Target, the molybdopterin synthase sulfur carrier subunit from Actinomycetes: MQVHFFAAARSAAGTAQLSVPLAELSSATLGALIEHLGQSLEGTTPSGLTLAQVMEQCSFLVNGARSDAQAPLQDTDRVDVLPPFAGG

Starting antibody Fv, heavy and light variable domains: VH: EVQLQQSGAEIVRSGASVKLSCAASGFGSPVLFMHWVKQRPEQGLEWIGWIHLNVPFVAYAPKFQGKATMTADTSSNTAYLQLSRLTSEDTAVYFCNGDKTTLFPKDPNYWGQGTTLTVSS VL: DVLMTQTPLSLPVSLGDQASISCRSSQSLLDSHGTSYLEWYLQKPGQSPKLLIYKDSIRFSGVPDRFSGSGSGTDFTLKISRVEAEDLGVYYCFQDSGTTDTFGGGTKLEIK

Computed backbone of the complex, before any changes:
């Protein structure tokens, strides 16, 4: 699948987008993708947050649909990683 | 706790435009998606769309494409609903509804008080 | 767009009755793991809607256990085992299974 990172998630990922084959995941779920991304990408935000930490507060779209950790994935899917505003 | 405060009632002429607002307060609580919902007098709920408050993603119901425009001011945690070319069919109460992150089984579900829009001829 | 059809439009009851409200979707709300993305809301007169049930059968926090939901991907039911005065109002089903969301037309639960 193609993963797109925005705002603080882009900073923590160190890239705007990434291709992740389903075969690299422990299961075909959004939750498994999130775990894989948090373990495989080593960047941080300017404030020192890791991608795993940023994603704890993110929302996720799978092909434009708001999705939870149980959402099924396919190799052709697009996943968007949308962090909240960090004010406050 | 999060509160959603909507702008006050509006009376606007047919053919004009209006911009309604919904401000989320209670910092430290991440309202991520803001939905807009229309309810005409004595009628049911209609979903207009959602907007992400930090990243420029939107979804519109097909009925409201070209009628409604959703925007957000990230720094003020405020969502806006603009309605164009107003007719009597746009006279309604407009609610905002805020969601948090989608990762957990169910996030807290917050509703604004509603804004009454009256379109006059 | 996914069409959501509720029946009945009005459901007159006596307090203490059981009530049953139906919702049908024009397409399946199931994902490939068997989760249905259907919610139930109650709107009391002069109030904003309140969430009762999500994922067709899970009660939201603070919702009494007299409310139960069930479904089959396209056909969904909300049941109230013993109607109380605070349960009166309009019930809406709501789907968020795809890129756009849809409310049902509503069912008014009212006293006979």
């Amino acid at each position: 699948m193609q993963v797109h990172f925005f705002a603080a998630a882009r900073s923590a990922a160190g890239t705007a987008q990434l291709s992740v084959p389903l075969a690299e995941l422990s299961s075909a779920t959004l939750g498994a993708l999130i775990e894989h991304l948090g373990q495989s990408l080593e960047g941080t935000t300017p404030s020192g947050l890791t991608l795993a930490q940023v994603m704890e507060q993110c929302s996720f779209l799978v092909n434009g649909a708001r999705s939870d950790a149980q959402a099924p994935l396919q190799d052709t899917d697009r996943v968007d990683v949308l962090p909240p505003f960090a004010g406050g | 706790e999060v509160q959603l405060q909507q702008s006050g009632a509006e009376i606007v002429r047919s053919g004009a435009s209006v911009k309604l607002s919904c401000a989320a307060s209670g910092f430290g609580s991440p309202v991520l998606f803001m939905h807009w919902v229309k309810q005409r007098p004595e009628q049911g709920l209609e979903w207009i769309g959602w907007i992400h408050l930090n990243v420029p993603f939107v979804a519109y119901a097909p009925k409201f494409q070209g009628k409604a425009t959703m925007t957000a001011d990230t720094s003020s945690n405020t969502a806006y609903l603009q309605l164009s070319r107003l007719t009597s069919e746009d006279t309604a109460v407009y609610f905002c509804n805020g969601d948090k992150t989608t990762l957990f089984p169910k996030d807290p579900n917050y509703w604004g008080q509603g804004t009454t829009l009256t379109v006059s001829s | 767009d996914v069409l959501m059809t509720q029946t009945p439009l009005s459901l007159p009851v006596s307090l203490g009755d059981q009530a049953s409200i139906s919702c049908r979707s024009s397409q399946s709300l199931l994902d490939s793991h068997g989760t249905s993305y259907l919610e139930w809301y109650l709107q009391k007169p002069g109030q904003s809607p309140k969430l009762l049930i999500y994922k067709d059968s899970i009660r939201f926090s603070g919702v009494p256990d007299r409310f139960s939901g069930s479904g089959s991907g396209t056909d969904f039911t909300l049941k109230i085992s013993r109607v109380e005065a605070e349960d009166l109002g309009v019930y809406y089903c709501f789907q968020d299974s795809g890129t756009t969301d849809t409310f049902g037309g509503g069912t008014k639960l009212e006293i006979k």

The site spans target strand residues Phe6, Ser59 to Leu61, Asp80 and Leu82, the loop from Asn63 to Pro72, the tail from Pro83 to Phe85, and helical residues including Ile34 and Gln57. Antibody residues are always marked heavy or light, and all others belong to the target. Numbering is sequential along each chain.

All structures and binding outcomes here are predicted by a computer model, not measured. Each variant is compared with the parent, the best design so far.

## Heavy His52→Phe

In CDR-H2, heavy His52 hydrogen-bonds to Ser59 and packs against Leu82. Phenylalanine here is predicted to diminish binding sharply, and the model finds no reliable pose. The new ring cannot make the imidazole's hydrogen bond, which may explain the loss.

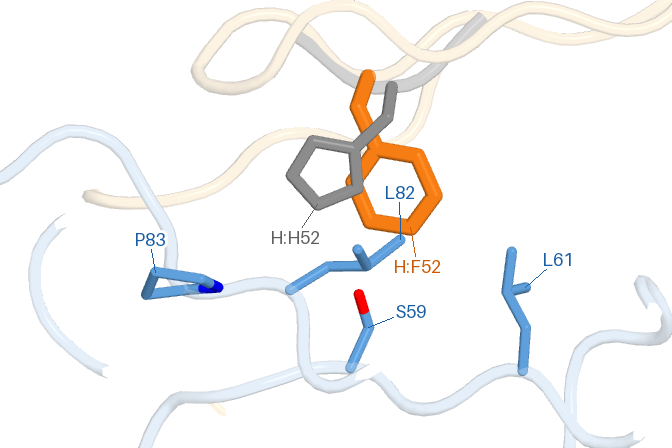
Heavy His52→Phe overlaid on the parent's pose, with the old side chain gray, the new one orange, and target Ser59, Leu61, Leu82 and Pro83 blue. Only one of the repeated predictions is pictured each time, with dashes for its possible hydrogen bonds; some don't hold up in repeat predictions, and the text doesn't count them.

## Heavy Phe33→Leu

Heavy Phe33, in CDR-H1, lies against Ser59, Leu61 and Arg66. The calculation strongly favors leucine, and this variant becomes the parent.

Heavy Leu33 keeps only the Arg66 contact, but its neighbors adjust. Heavy His52 moves its hydrogen bond from Ser59 to the Leu82 backbone, heavy Leu32 reaches Cys58, and heavy Thr102 meets Ser59, while CDR-L1 loses some contact with Gln70 and Pro72. The smaller side chain probably lets the heavy loops settle against the strands.

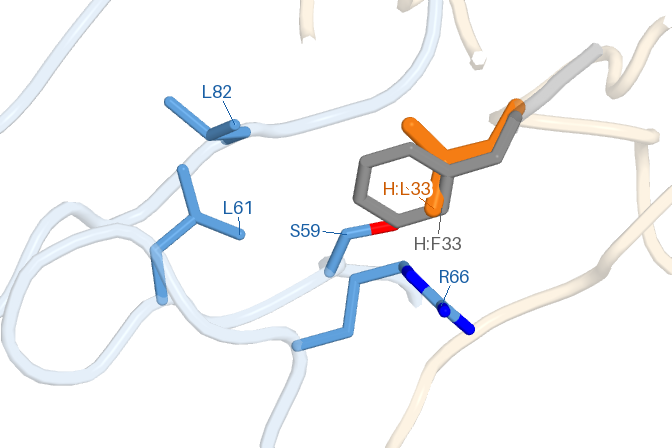
Heavy Phe33→Leu with target Ser59, Leu61, Arg66 and Leu82.

## Light Gly98→Ala

Light Gly98, in CDR-L3, only grazes Ala65. Adding a methyl group is heavily disfavored by the calculation, leaving no dependable pose. So faint a contact does not explain this; the loop may need glycine's backbone freedom, or may lack room for a side chain.

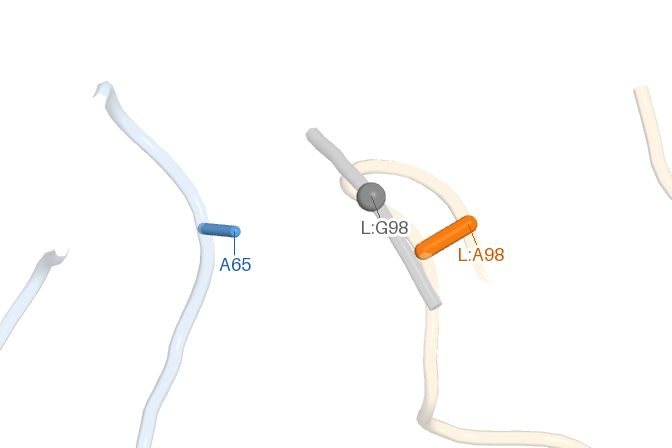
Light Gly98→Ala beside target Ala65.

## Heavy Trp50→Phe

The indole of heavy Trp50, in CDR-H2, rests on Leu61 and Arg66. With phenylalanine, predicted binding diminishes greatly and the complex cannot be placed with confidence. A single ring may be too small to cover both the leucine and the arginine.

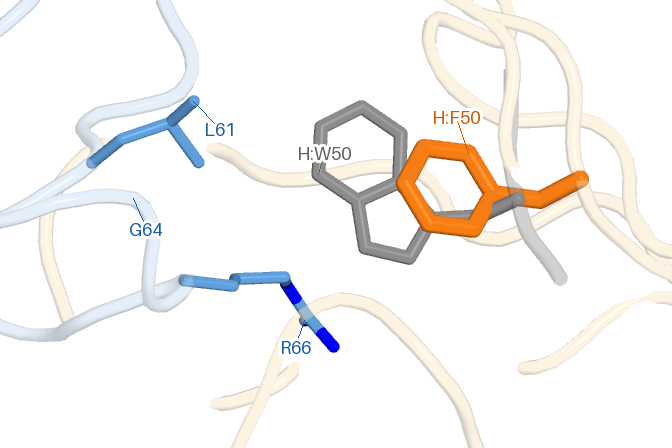
Heavy Trp50→Phe with target Leu61, Gly64 and Arg66.

## Light Thr99→Asn

Light Thr99 packs against Gly64 from CDR-L3. The calculation strongly disfavors asparagine and yields no trustworthy pose. A target glycine exposes its backbone to close approach, and compact, branched threonine plausibly fits there better than a longer, more polar amide.

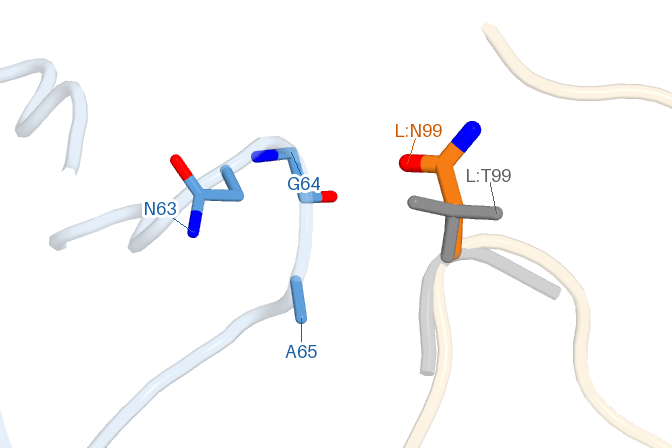
Light Thr99→Asn overlaid on the parent's pose, near target Asn63, Gly64 and Ala65.

## Heavy Asn54→Ile

Heavy Asn54, in CDR-H2, hydrogen-bonds to the backbone of Pro83 and Pro84 and packs on Pro84 and Phe85. The mutation is predicted to diminish binding by a wide margin.

The antibody adopts a different pose, with heavy Ile54 against Leu61. Although the tail's side chains are nonpolar, its backbone offers carbonyls, and losing the amide that pairs with them likely removes an anchor.

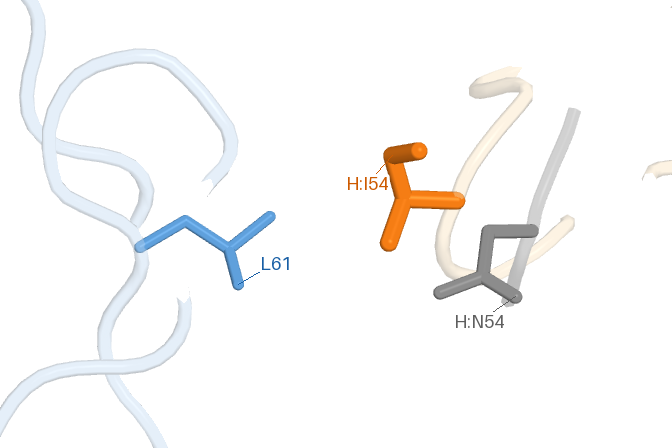
Heavy Asn54→Ile near target Leu61, with the parent overlaid on the new pose.

## Heavy Leu32→Asn

In CDR-H1, heavy Leu32 makes packing contacts with Cys58, Ser59 and Pro84. Asparagine is predicted to boost binding, and it joins heavy Leu33 in the new parent.

Heavy Asn32 still packs on Ser59 and Pro84, and it adds hydrogen bonds to Ser59 and the Gln57 backbone. An amide of roughly leucine's size apparently satisfies polar groups that leucine could only cover.

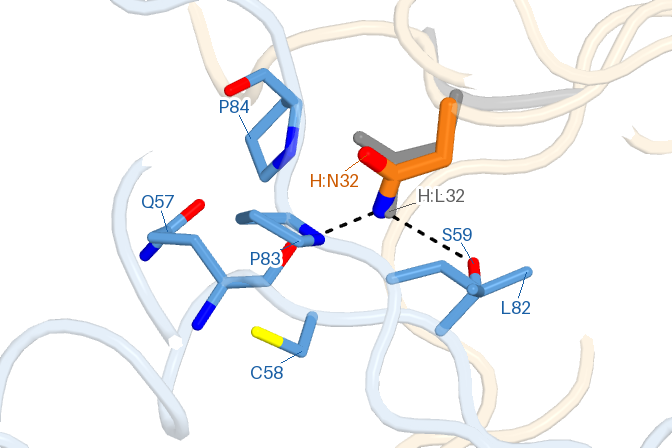
Heavy Leu32→Asn with target Gln57, Cys58, Ser59 and Leu82 to Pro84.

## Heavy Thr101→Lys

Heavy Thr101, in CDR-H3, packs on Gln57 and hydrogen-bonds to the Cys58 backbone. Lysine is strongly disfavored by the calculation.

Heavy Lys101 instead lies against Arg66 and bonds to Ser59 through its backbone. Heavy Thr102 shifts from Ser59 to Gln57, heavy Leu103 gains Leu30 and Asp68, and heavy Pro30 and heavy Asn32 both leave Pro84. The long side chain seems to displace CDR-H3 and loosen the hold of CDR-H1.

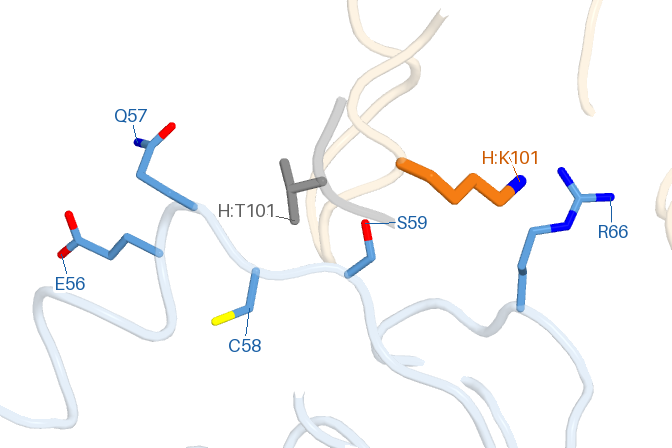
Heavy Thr101→Lys with target Glu56 to Ser59 and Arg66.

## Heavy Leu103→Met

Heavy Leu103 extends from CDR-H3 to a hydrophobic patch formed by Ile34, Phe60 and Ala69. Methionine leaves predicted binding essentially unchanged, so the parent stays. It touches the same residues, suggesting that the patch accepts a branched or a straight nonpolar chain of this size.

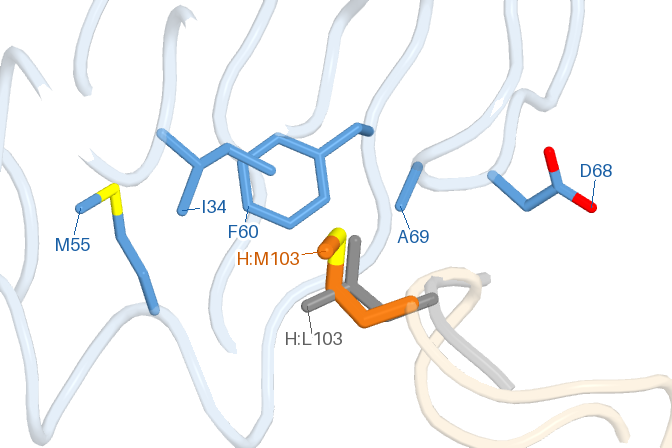
Heavy Leu103→Met with target Ile34, Met55, Phe60, Asp68 and Ala69.

## Heavy Phe57→Ala

The ring of heavy Phe57, in CDR-H2, covers Phe6, Leu61, Asp80 and Leu82. Trimming it to alanine is predicted to diminish binding.

Heavy Ala57 just brushes Leu82, and elsewhere light Lys55 loses a hydrogen bond to Gln70. The likely cost is that a largely hydrophobic face of the sheet goes uncovered.

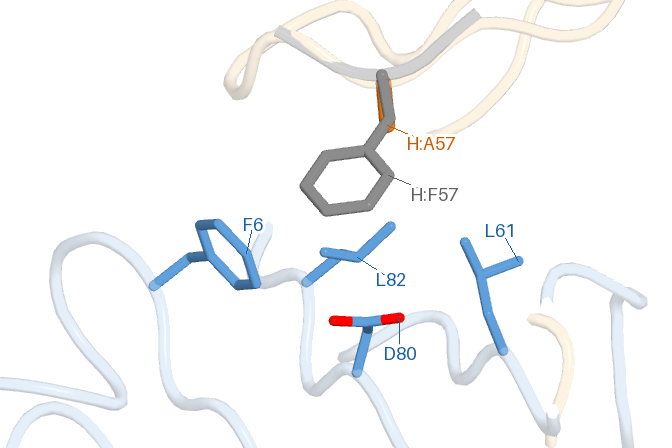
Heavy Phe57→Ala with target Phe6, Leu61, Asp80 and Leu82.

## Heavy Trp50→Gln

This mutation puts a flexible amide where heavy Trp50 meets Leu61 and Arg66. The calculation disfavors it severely, and no convincing pose emerges. Glutamine offers an NH group and phenylalanine an aromatic ring, yet neither substitutes for tryptophan, so the broad indole surface is probably what matters.

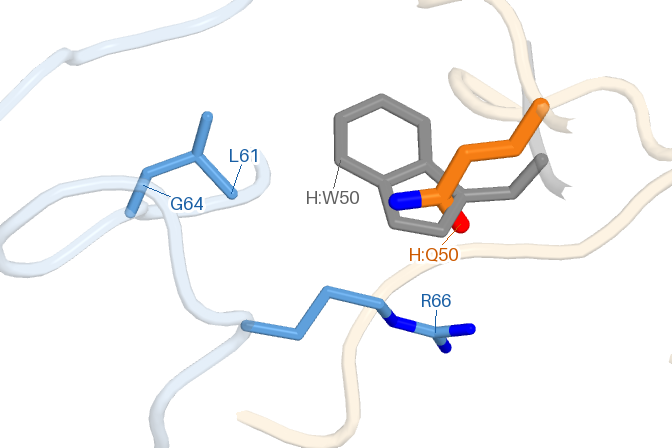
Heavy Trp50→Gln with target Leu61, Gly64 and Arg66.

## Heavy Thr101→Tyr

Tyrosine replaces heavy Thr101, which sits against Gln57 and bonds to the Cys58 backbone. The variant is predicted to diminish binding substantially.

Like lysine, heavy Tyr101 moves to Arg66 and makes a backbone bond to Ser59. Heavy Thr102 again shifts to Gln57, and CDR-H1 again leaves Pro84; new hydrogen bonds from heavy Lys100 to Gln57 and Ser59 do not compensate. Since a charged and an aromatic residue behave alike, bulk or the loss of threonine's bond is a likelier cause than charge.

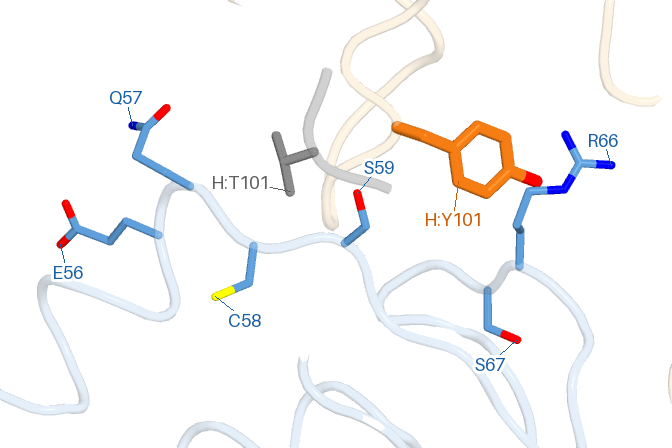
Heavy Thr101→Tyr with target Glu56 to Ser59, Arg66 and Ser67.

## Heavy His52→Leu

In the current parent, heavy His52 packs on Leu82 and hydrogen-bonds to its backbone. Leucine is strongly disfavored by the calculation, which settles on no reliable pose. As with phenylalanine, nonpolar packing alone seems insufficient at a position where histidine also finds a polar partner.

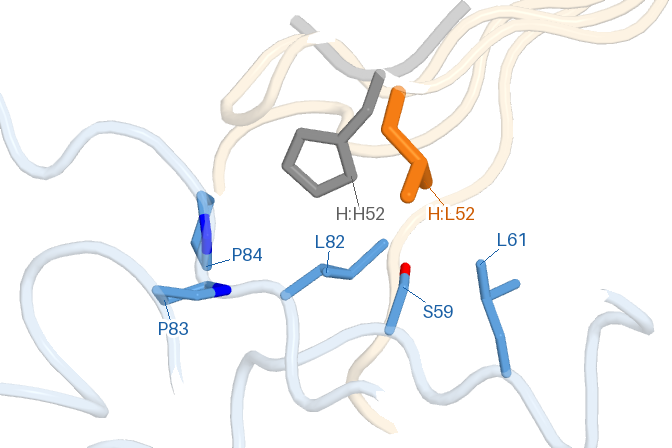
Heavy His52→Leu overlaid on the parent's pose, with target Ser59, Leu61 and Leu82 to Pro84.

## Heavy Phe57→Asn

Here a small amide replaces the heavy Phe57 ring that spans Phe6, Leu61, Asp80 and Leu82. Predicted binding diminishes. Heavy Asn57 retains only Leu82 and forms no hydrogen bond with Asp80. Together with the alanine variant, this suggests that the surface calls for a large nonpolar group.

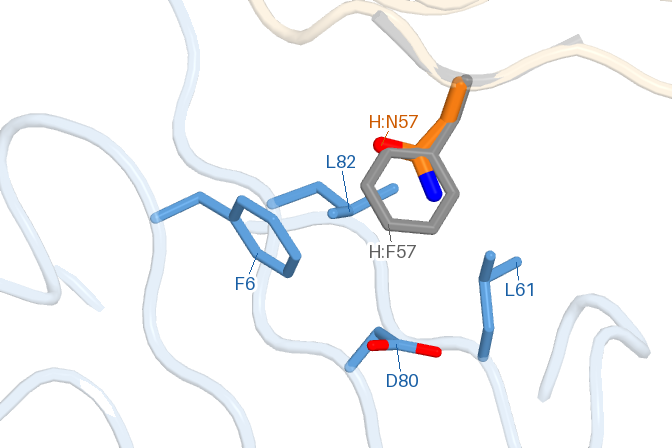
Heavy Phe57→Asn with target Phe6, Leu61, Asp80 and Leu82.

## Heavy Pro105→His

Heavy Pro105, in CDR-H3, rests against Asp68. The calculation is about neutral toward histidine, and the parent is retained.

Heavy His105 makes no consistent target contact. Heavy Thr101 loses its bond to Cys58, and heavy Thr102 leaves Ser59 and the Phe60 backbone for Gln57, while heavy Leu103 gains Leu30 and Asp68. These changes may offset one another. CDR-H3 can thus shift without a predicted penalty, hinting that the lost Pro84 contacts contribute to the outcomes at heavy position 101.

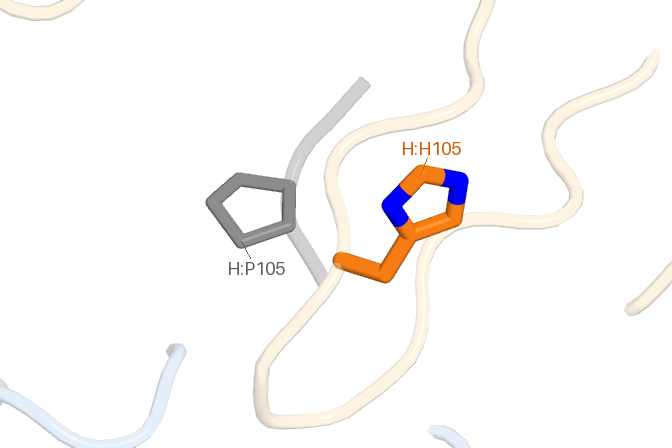
Heavy Pro105→His with the parent overlaid on the new pose and no target residue close enough to be drawn.

## What this target wants

The best design overall carries heavy Phe33→Leu + heavy Leu32→Asn. It is predicted to bind far better than the start, with a confidently modelled interface.

Final sequences: VH: EVQLQQSGAEIVRSGASVKLSCAASGFGSPVNLMHWVKQRPEQGLEWIGWIHLNVPFVAYAPKFQGKATMTADTSSNTAYLQLSRLTSEDTAVYFCNGDKTTLFPKDPNYWGQGTTLTVSS VL: DVLMTQTPLSLPVSLGDQASISCRSSQSLLDSHGTSYLEWYLQKPGQSPKLLIYKDSIRFSGVPDRFSGSGSGTDFTLKISRVEAEDLGVYYCFQDSGTTDTFGGGTKLEIK

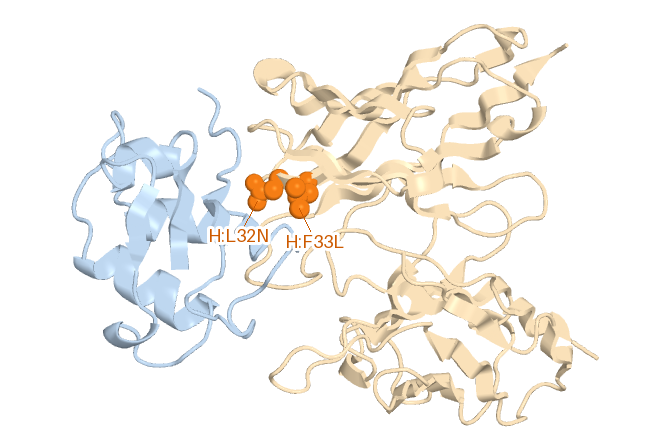
The final complex, target pale blue and antibody pale orange, with the side chains that differ from the start as orange spheres.

The predictions favor hydrogen-bonding side chains wherever the target exposes backbone: heavy Asn32 at Gln57 and Ser59, heavy His52 at Leu82, heavy Asn54 at Pro83 and Pro84, and compact heavy Thr101 at Cys58. Around Leu61 they favor large aromatics, with heavy Trp50 extending to Arg66 and heavy Phe57 to Phe6 and Leu82, but the smaller leucine at heavy position 33. The Ile34, Phe60 and Ala69 patch takes leucine or methionine at heavy position 103, and heavy position 105 tolerates histidine.

Against Gly64 and Ala65, the predictions favor keeping light Gly98 and light Thr99. The modelled salt bridges, from heavy Asp99 and light Asp101 to Arg66 and from light Lys55 to Asp68, suit the target's charges, although no variant tests them.

The changes to avoid, by these predictions, are nonpolar replacements at heavy positions 32, 52 and 54, smaller side chains at heavy 50 and 57, bulk at heavy 33 and 101, and larger residues at light 98 and 99.